# Mutating a nanobody against a YolD-like protein

A helical glutamate, held between a lysine and an arginine of the starting nanobody, marked this site on the YolD-like protein from Bacillaceae. Both the structures and the changes in binding described here were computed by a structure prediction model, not measured.

Target sequence: MVNDRGSIKWTSLMLPEHVELLRGIHESNKKVTKPILDEQEIEHINQQLIHADEQGSTIEVSVYEDGIIQKYSGSVQINKMEKTIKLNRHTFSFENILSVE

Starting nanobody: QVQLVESGGGLVQAGGSLRLSCAASRRLSSFFVVAWFRQAPGKEREFVAKIFWGYGSTTYGDSVKGRFTISRDKGKNTVYLQMDSLKPEDTAVYYCAARDLLDLLFYNDEYAYWGQGTQVTVSS

Predicted complex (target, then binder):
């Protein structure tokens, strides 16, 4: 209904520096400061989560928990009211999800 | 759960400037987007500008790019729209709107919170 995007690049799903950071952390499993996502990255994550929930797809999420980024896989259930996802037996807040693959 | 109050509208001559304010009723999280829209009589609502509360990154509509500047003051929970080089075609009611990017009940350009609007009239 309303257009609030102006000249936004839709193909820039994650900033390159964020991708590099996540890849490095996955490999080393070091404690880090929580990555800050921009608007487009958050919107893309939201679309991926909604899509996976609707299709019953298995996905992999990168999640920030107390200084550590870890990956979890499973089928996702979204709780829009609590702003959480359930992935198998784990529950994560939307705000801590860094990427979906 | 968020109330938005616009102020700063008025009558100004073409070429002049105005600064609109949008005060939020509470502290916004870094996941909010705040935007200005405008609507002239008989026309569809038009996107003017938006600011992402977290990074402070901004986006402008083509008709106002280079003339308008959106900004925020986190300490005052307020968003500003500095409007310079005003033209008669900028005459409209200006609305402040906000959305929480984590609120998946409202996604993909849907704004859940709206102010009542402030009139801007640019005389030729």
């Amino acid at each position: 209904m309303v257009n609030d995007r102006g000249s936004i690049k839709w193909t820039s799903l994650m900033l390159p520096e964020h991708v590099e950071l996540l890849r490095g952390i996955h490999e080393s499993n070091k404690k880090v400061t929580k990555p800050i996502l921009d608007e487009q990255e958050i919107e893309h994550i939201n679309q991926q989560l909604i899509h996976a929930d609707e299709q019953g797809s298995t996905i992999e999420v990168s999640v920030y928990e107390d200084g550590i980024i870890q990956k979890y896989s499973g089928s996702v259930q979204i709780n829009k009211m609590e702003k959480t996802i359930k992935l198998n037996r784990h529950t994560f807040s939307f705000e801590n999800i860094l990427s979906v693959e | 759960q968020v109330q938005l109050v616009e102020s700063g509208g008025g009558l100004v001559q073409a070429g002049g400037s105005l600064r609109l304010s949008c005060a939020a009723s509470r502290r916004l999280s870094s996941f909010f987007v705040v935007a200005w829209f405008r609507q002239a009589p008989g026309k569809e609502r038009e996107f003017v500008a938006k600011i992402f509360w977290g990074y402070g990154s901004t986006t402008y509509g083509d008709s106002v790019k280079g003339r308008f500047t959106i900004s925020r003051d986190k300490g005052k929970n307020t968003v500003y729209l500095q409007m310079d080089s005003l033209k008669p075609e900028d005459t409209a009611v200006y609305y402040c709107a906000a959305r929480d990017l984590l609120d998946l009940l409202f996604y993909n350009d849907e704004y859940a919170y709206w102010g009542q609007g402030t009139q801007v009239t640019v005389s030729s």

Numbering is sequential along each chain. That glutamate, target Glu39, paired with binder Lys50 and Arg99, while the binder's Phe31, Phe52 and Leu101 surrounded target Ile42. Every mutation was made in the binder, starting from the best design so far, called the parent sequence.

## Phe52 to Leu

The predicted outcome of Phe52 to Leu for target engagement was a loss. In CDR2, the ring had rested on target Asp38, Glu39 and Ile42, whereas leucine reached only Asp38. The pose shifted and binder Lys50 packed against Glu39, apparently without compensating.

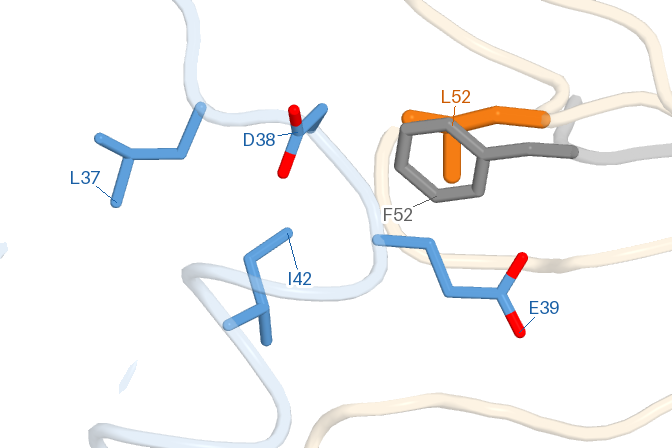
Phe52 to Leu beside target Asp38, Glu39 and Ile42, with the old side chain gray, the new one orange and target residues blue. Dashes in these pictures mark polar contacts in a single prediction; the description keeps to bonds found in a majority of the models.

## Phe31 to Gly

Phe31 to Gly left the predicted advantage with the parent sequence. This CDR1 ring had covered target Ile42 and Glu95, but glycine merely grazed Ile42. Lost nonpolar surface probably outweighed new packing between binder Asp103 and target Lys83.

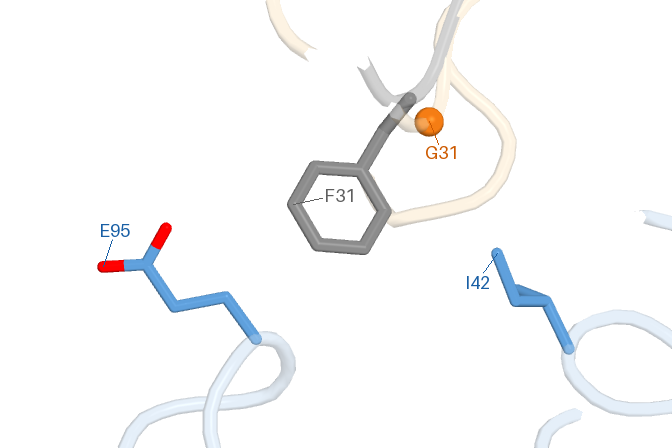
Phe31 to Gly near target Ile42 and Glu95.

## Tyr55 to His and Leu102 to Asp

The variant with Tyr55 to His and Leu102 to Asp was predicted to bind far worse, and could not be placed reliably. Tyr55 in CDR2 had touched target Ile36, and Leu102 in CDR3 target Phe94 and Glu95. Aspartate would suit neither an aromatic ring nor another acid, though either mutation could have been responsible.

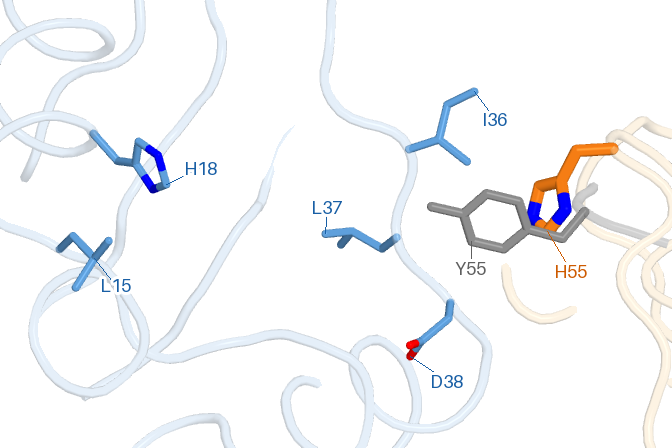
Tyr55 to His near target Ile36, Leu37 and Asp38.

## Tyr107 to Ser

The binder bearing Tyr107 to Ser outperformed the parent sequence in predicted binding and replaced it. CDR3 gave up contacts with target Ile50 at this position and with target Ile78 at Leu104. However, binder Asp109 no longer sat close to target Glu43, so relief of charge repulsion may explain the gain.

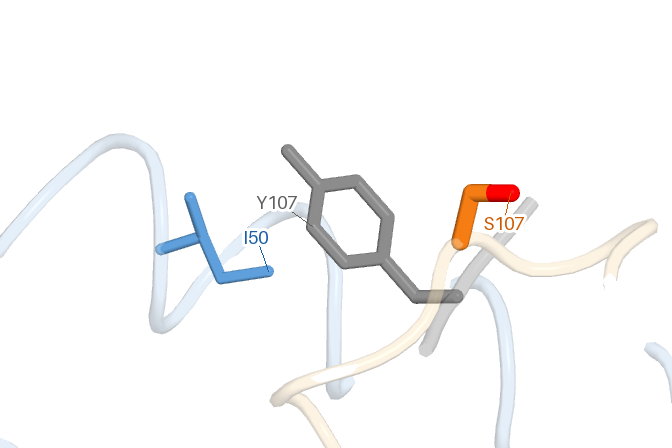
Tyr107 to Ser near target Ile50.

## Asp103 to Lys

With Asp103 to Lys, predicted binding strength shrank sharply, and no dependable pose remained. The CDR3 aspartate had only brushed target Lys83, but reversing its charge may have introduced repulsion.

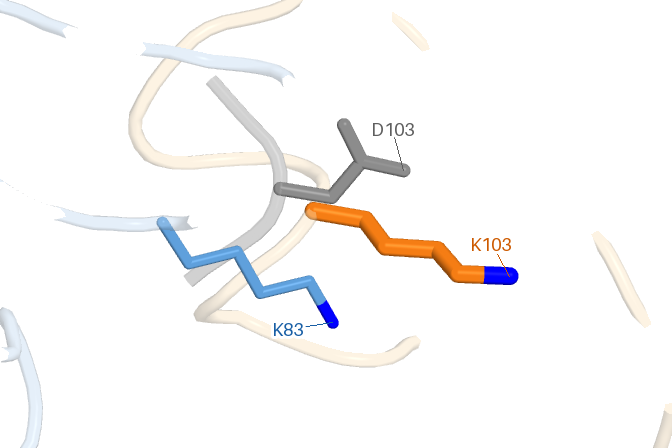
Asp103 to Lys beside target Lys83.

## Asp103 to Tyr

The computed outcome of Asp103 to Tyr was a large loss, again without a reliable pose. Since tyrosine is neutral, repulsion from target Lys83 could not explain both results. The loop more likely needed aspartate's small size or negative charge.

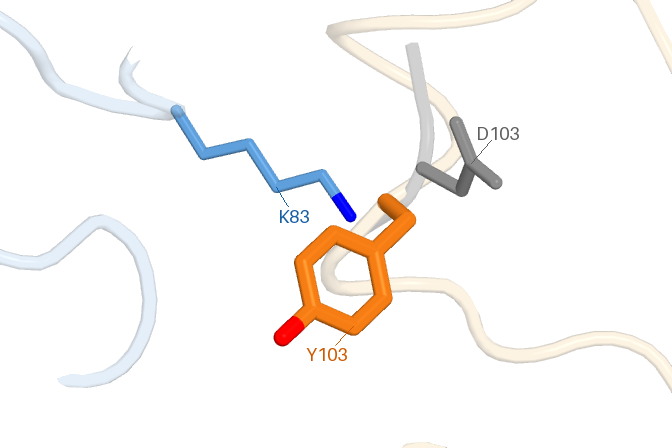
Asp103 to Tyr beside target Lys83.

## Tyr55 to Arg

Tyr55 to Arg held the predicted advantage over the parent sequence and was carried forward. Tyrosine had by then packed on target Ile36, Leu37 and Asp38 and hydrogen-bonded to the Ile36 backbone. Arginine kept only the packing on Ile36 and Asp38. Its charge plausibly suited this acidic region, although no salt bridge appeared.

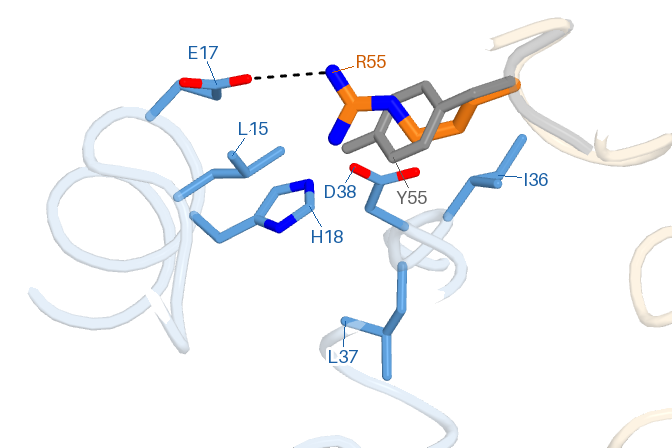
Tyr55 to Arg near target Ile36, Leu37 and Asp38, with the old binder laid onto the new pose.

## Arg99 to His and Leu105 to Pro

The variant with Arg99 to His and Leu105 to Pro was expected to bind far worse, and its placement was uncertain. In CDR3, Arg99 had formed salt bridges with target Glu39 and Glu43, while Leu105 lay against target Lys80. Short, mostly neutral histidine would struggle to replace those bridges, and proline might distort the loop; their effects were not separated.

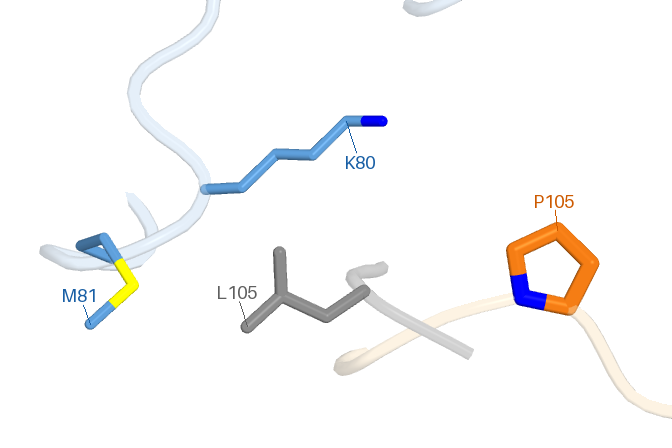
Leu105 to Pro near target Lys80 and Met81, with the variant laid onto the earlier design's pose.

## Leu102 to Met

The binder bearing Leu102 to Met performed like the parent sequence in the predictions and was not retained. Methionine preserved the packing on target Phe94 and Glu95, suggesting that a similarly sized nonpolar side chain sufficed.

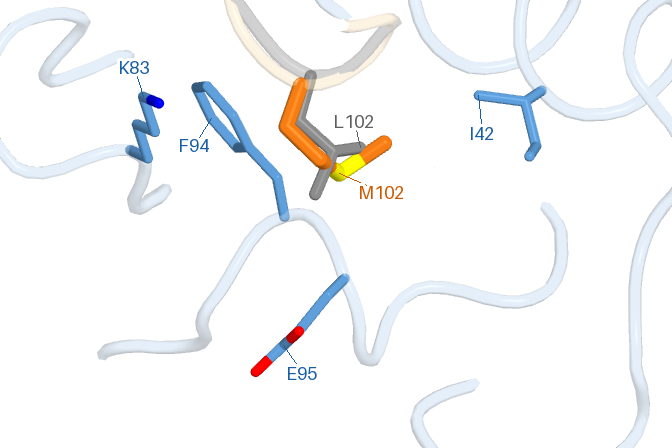
Leu102 to Met beside target Phe94 and Glu95.

## Phe31 to Arg

For Phe31 to Arg, modelled binding strength fell steeply. Arginine still packed on target Ile42 and Glu95 and added a hydrogen bond to the Glu95 backbone, but it approached the like charge of target Lys34. Together with the glycine result, this suggested a preference for uncharged bulk.

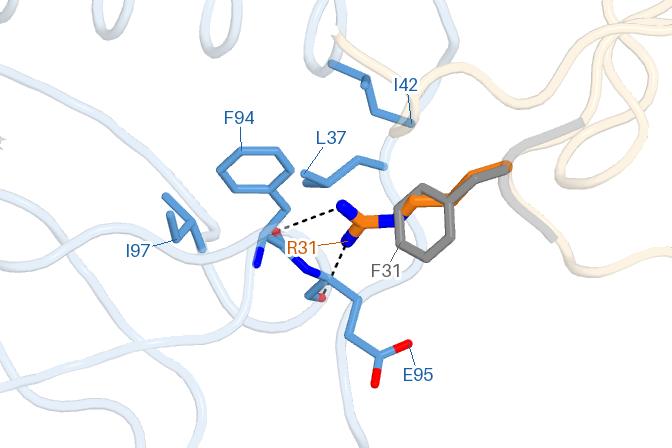
Phe31 to Arg near target Ile42, Phe94 and Glu95.

## Thr59 to Leu and Asp100 to Thr

The predicted outcome of Thr59 to Leu with Asp100 to Thr was a large loss, leaving no trustworthy pose. Thr59 in CDR2 had made no lasting target contact, whereas Asp100 in CDR3 had formed a salt bridge with target Lys83. Removing that bridge was the likelier cause, though it was not isolated.

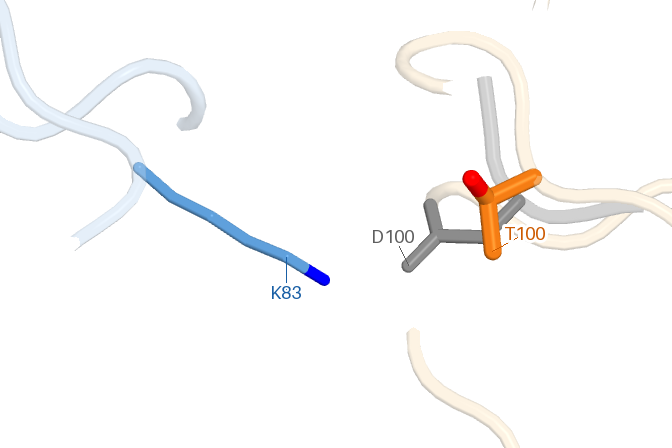
Asp100 to Thr beside target Lys83.

## Leu104 to Trp and Leu105 to Asp

Leu104 to Trp with Leu105 to Asp left the computed advantage with the parent sequence. Leu104 in CDR3 had packed on target Asn46, Ile50, Lys80 and Phe94. Tryptophan lost Lys80, added Leu49 and Ile78, and hydrogen-bonded to Asn46, while Asp105 scarcely reached Lys80. Weaker packing around that lysine may have mattered, but neither mutation could be blamed alone.

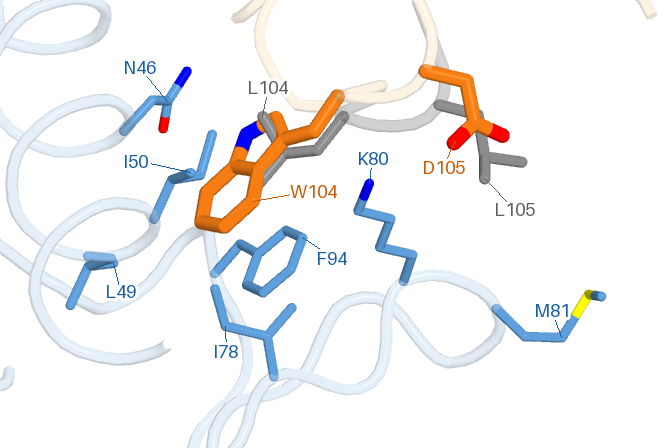
Leu104 to Trp and Leu105 to Asp among target Asn46, Ile50, Lys80 and Phe94.

## Thr59 to Ser and Tyr111 to Gly

The variant with Thr59 to Ser and Tyr111 to Gly was predicted to bind far worse. Neither position steadily touched the target before or after, yet the pose moved. Binder Asp100 lost its bridge to target Lys83, and Leu104 left target Asn46 and Lys80, while binder Leu105 and Phe106 found new nonpolar contacts. Tyr111 may have supported CDR3 from within, although Thr59 could also have contributed.

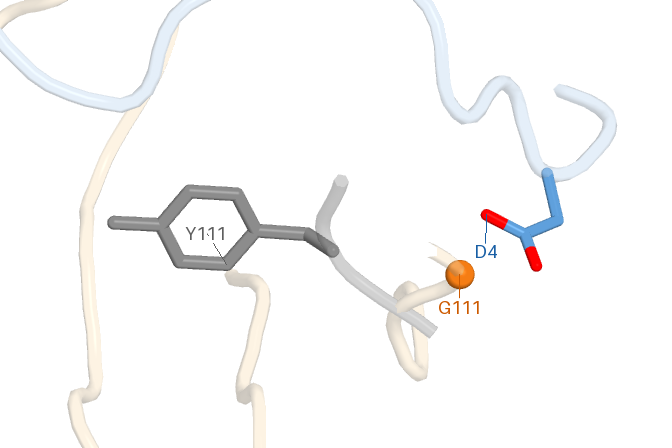
Tyr111 to Gly with target Asp4, the old binder laid onto the new pose.

## Ser57 to Pro

The binder bearing Ser57 to Pro greatly underperformed the parent sequence in predicted binding and had no convincing pose. This CDR2 serine had hydrogen-bonded to target Asp38. Proline cannot donate such a bond and may also have strained the loop.

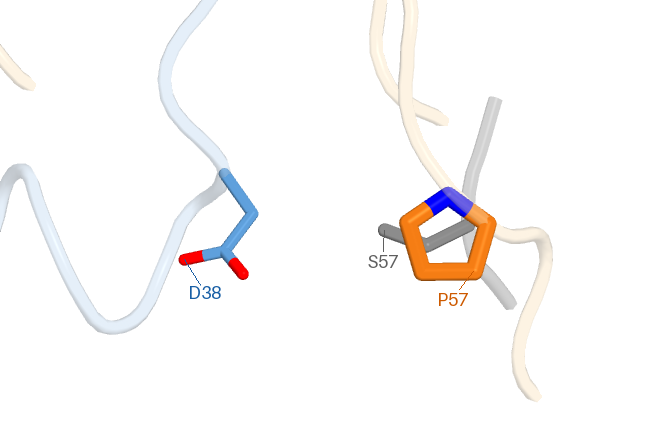
Ser57 to Pro beside target Asp38.

## Phe52 to Lys

With Phe52 to Lys, expected binding strength dropped sharply, and the complex could not be modelled with confidence. Lysine might seem suited to target Asp38 and Glu39, but, like leucine, it lacked the broad ring that had spanned them and Ile42. Shape apparently mattered more than charge here.

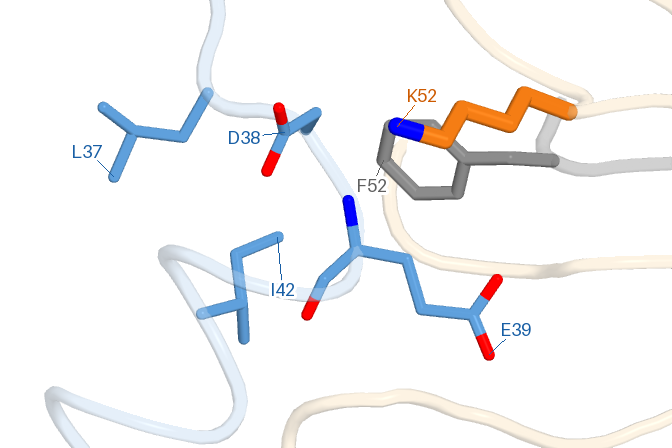
Phe52 to Lys near target Asp38, Glu39 and Ile42.

## Leu102 to Trp

The modelled outcome of Leu102 to Trp was a large loss. Tryptophan kept target Phe94 and Glu95 and added Ile42, Ile45 and Asn46. However, binder Arg99 lost both salt bridges and Leu101 left target Glu43, suggesting that the bulky ring displaced its neighbors.

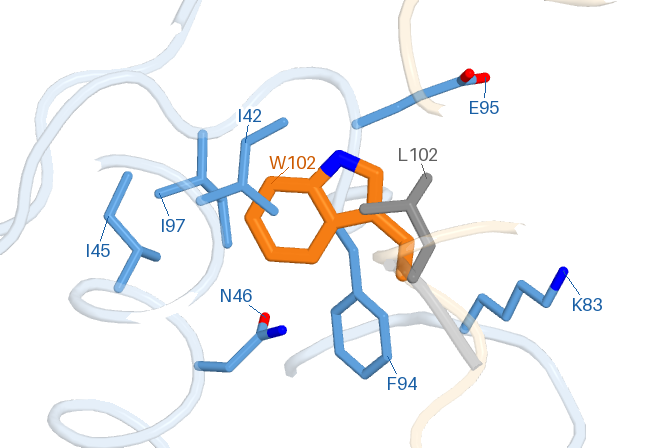
Leu102 to Trp among target Ile42, Ile45, Asn46, Phe94 and Glu95.

## Asp100 to Glu

Asp100 to Glu gave the parent sequence a large predicted advantage, and the variant's pose was unreliable. The charge was conserved, so the bridge to target Lys83, or the loop's own shape, probably depended on aspartate's shorter reach.

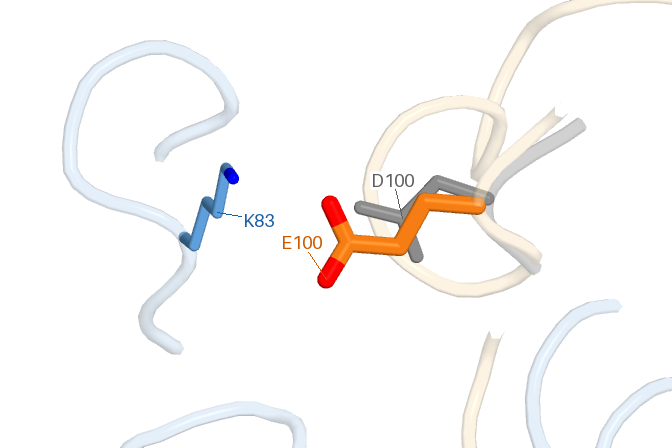
Asp100 to Glu beside target Lys83.

## Leu105 to Arg and Asn108 to Ser

The variant with Leu105 to Arg and Asn108 to Ser was predicted to bind better and was kept. Arginine packed on target Lys80 as leucine had, presumably through its aliphatic stem. Asn108 in CDR3 had grazed target Glu43 and Gln47, and serine grazed only Glu43. These contacts neither explained the gain nor identified the mutation responsible.

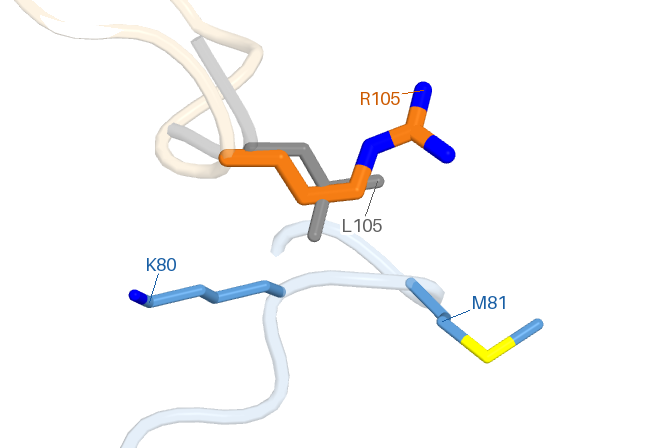
Leu105 to Arg near target Lys80 and Met81.

## What the target wants from a binder

The best design combined Tyr55 to Arg, Leu105 to Arg, Tyr107 to Ser and Asn108 to Ser. It was predicted to bind far better than the starting nanobody, with a confidently modelled interface.

Final sequence: QVQLVESGGGLVQAGGSLRLSCAASRRLSSFFVVAWFRQAPGKEREFVAKIFWGRGSTTYGDSVKGRFTISRDKGKNTVYLQMDSLKPEDTAVYYCAARDLLDLRFSSDEYAYWGQGTQVTVSS

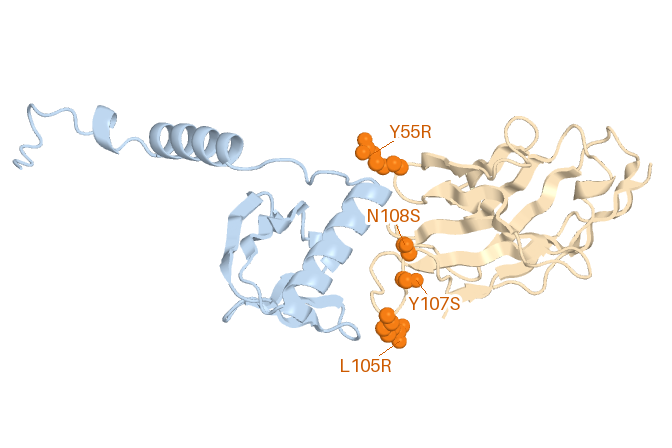
The final complex, with the target pale blue, the binder pale orange and side chains that differ from the start as orange spheres.

The predictions favored a nonpolar core, with phenylalanines at binder positions 31 and 52 against target Ile42, and leucine or methionine at 102 against target Phe94. Binder Leu101 and Leu104 completed this core, the former also hydrogen-bonding through its backbone to target Asn46.

Around the core, the favored design paired binder Lys50 with target Glu39, Arg99 with Glu43, Asp100 with Lys83, and Ser57 with Asp38. Position 103 preferred aspartate, while the edges favored arginine at 55, serine at 107 and, as a pair, Arg105 with Ser108.

The predictions argued against removing either phenylalanine ring, crowding position 102, lengthening Asp100 or placing proline at 57. Extra contacts were a poor guide, since both tryptophan variants touched more of the target yet were predicted to bind worse.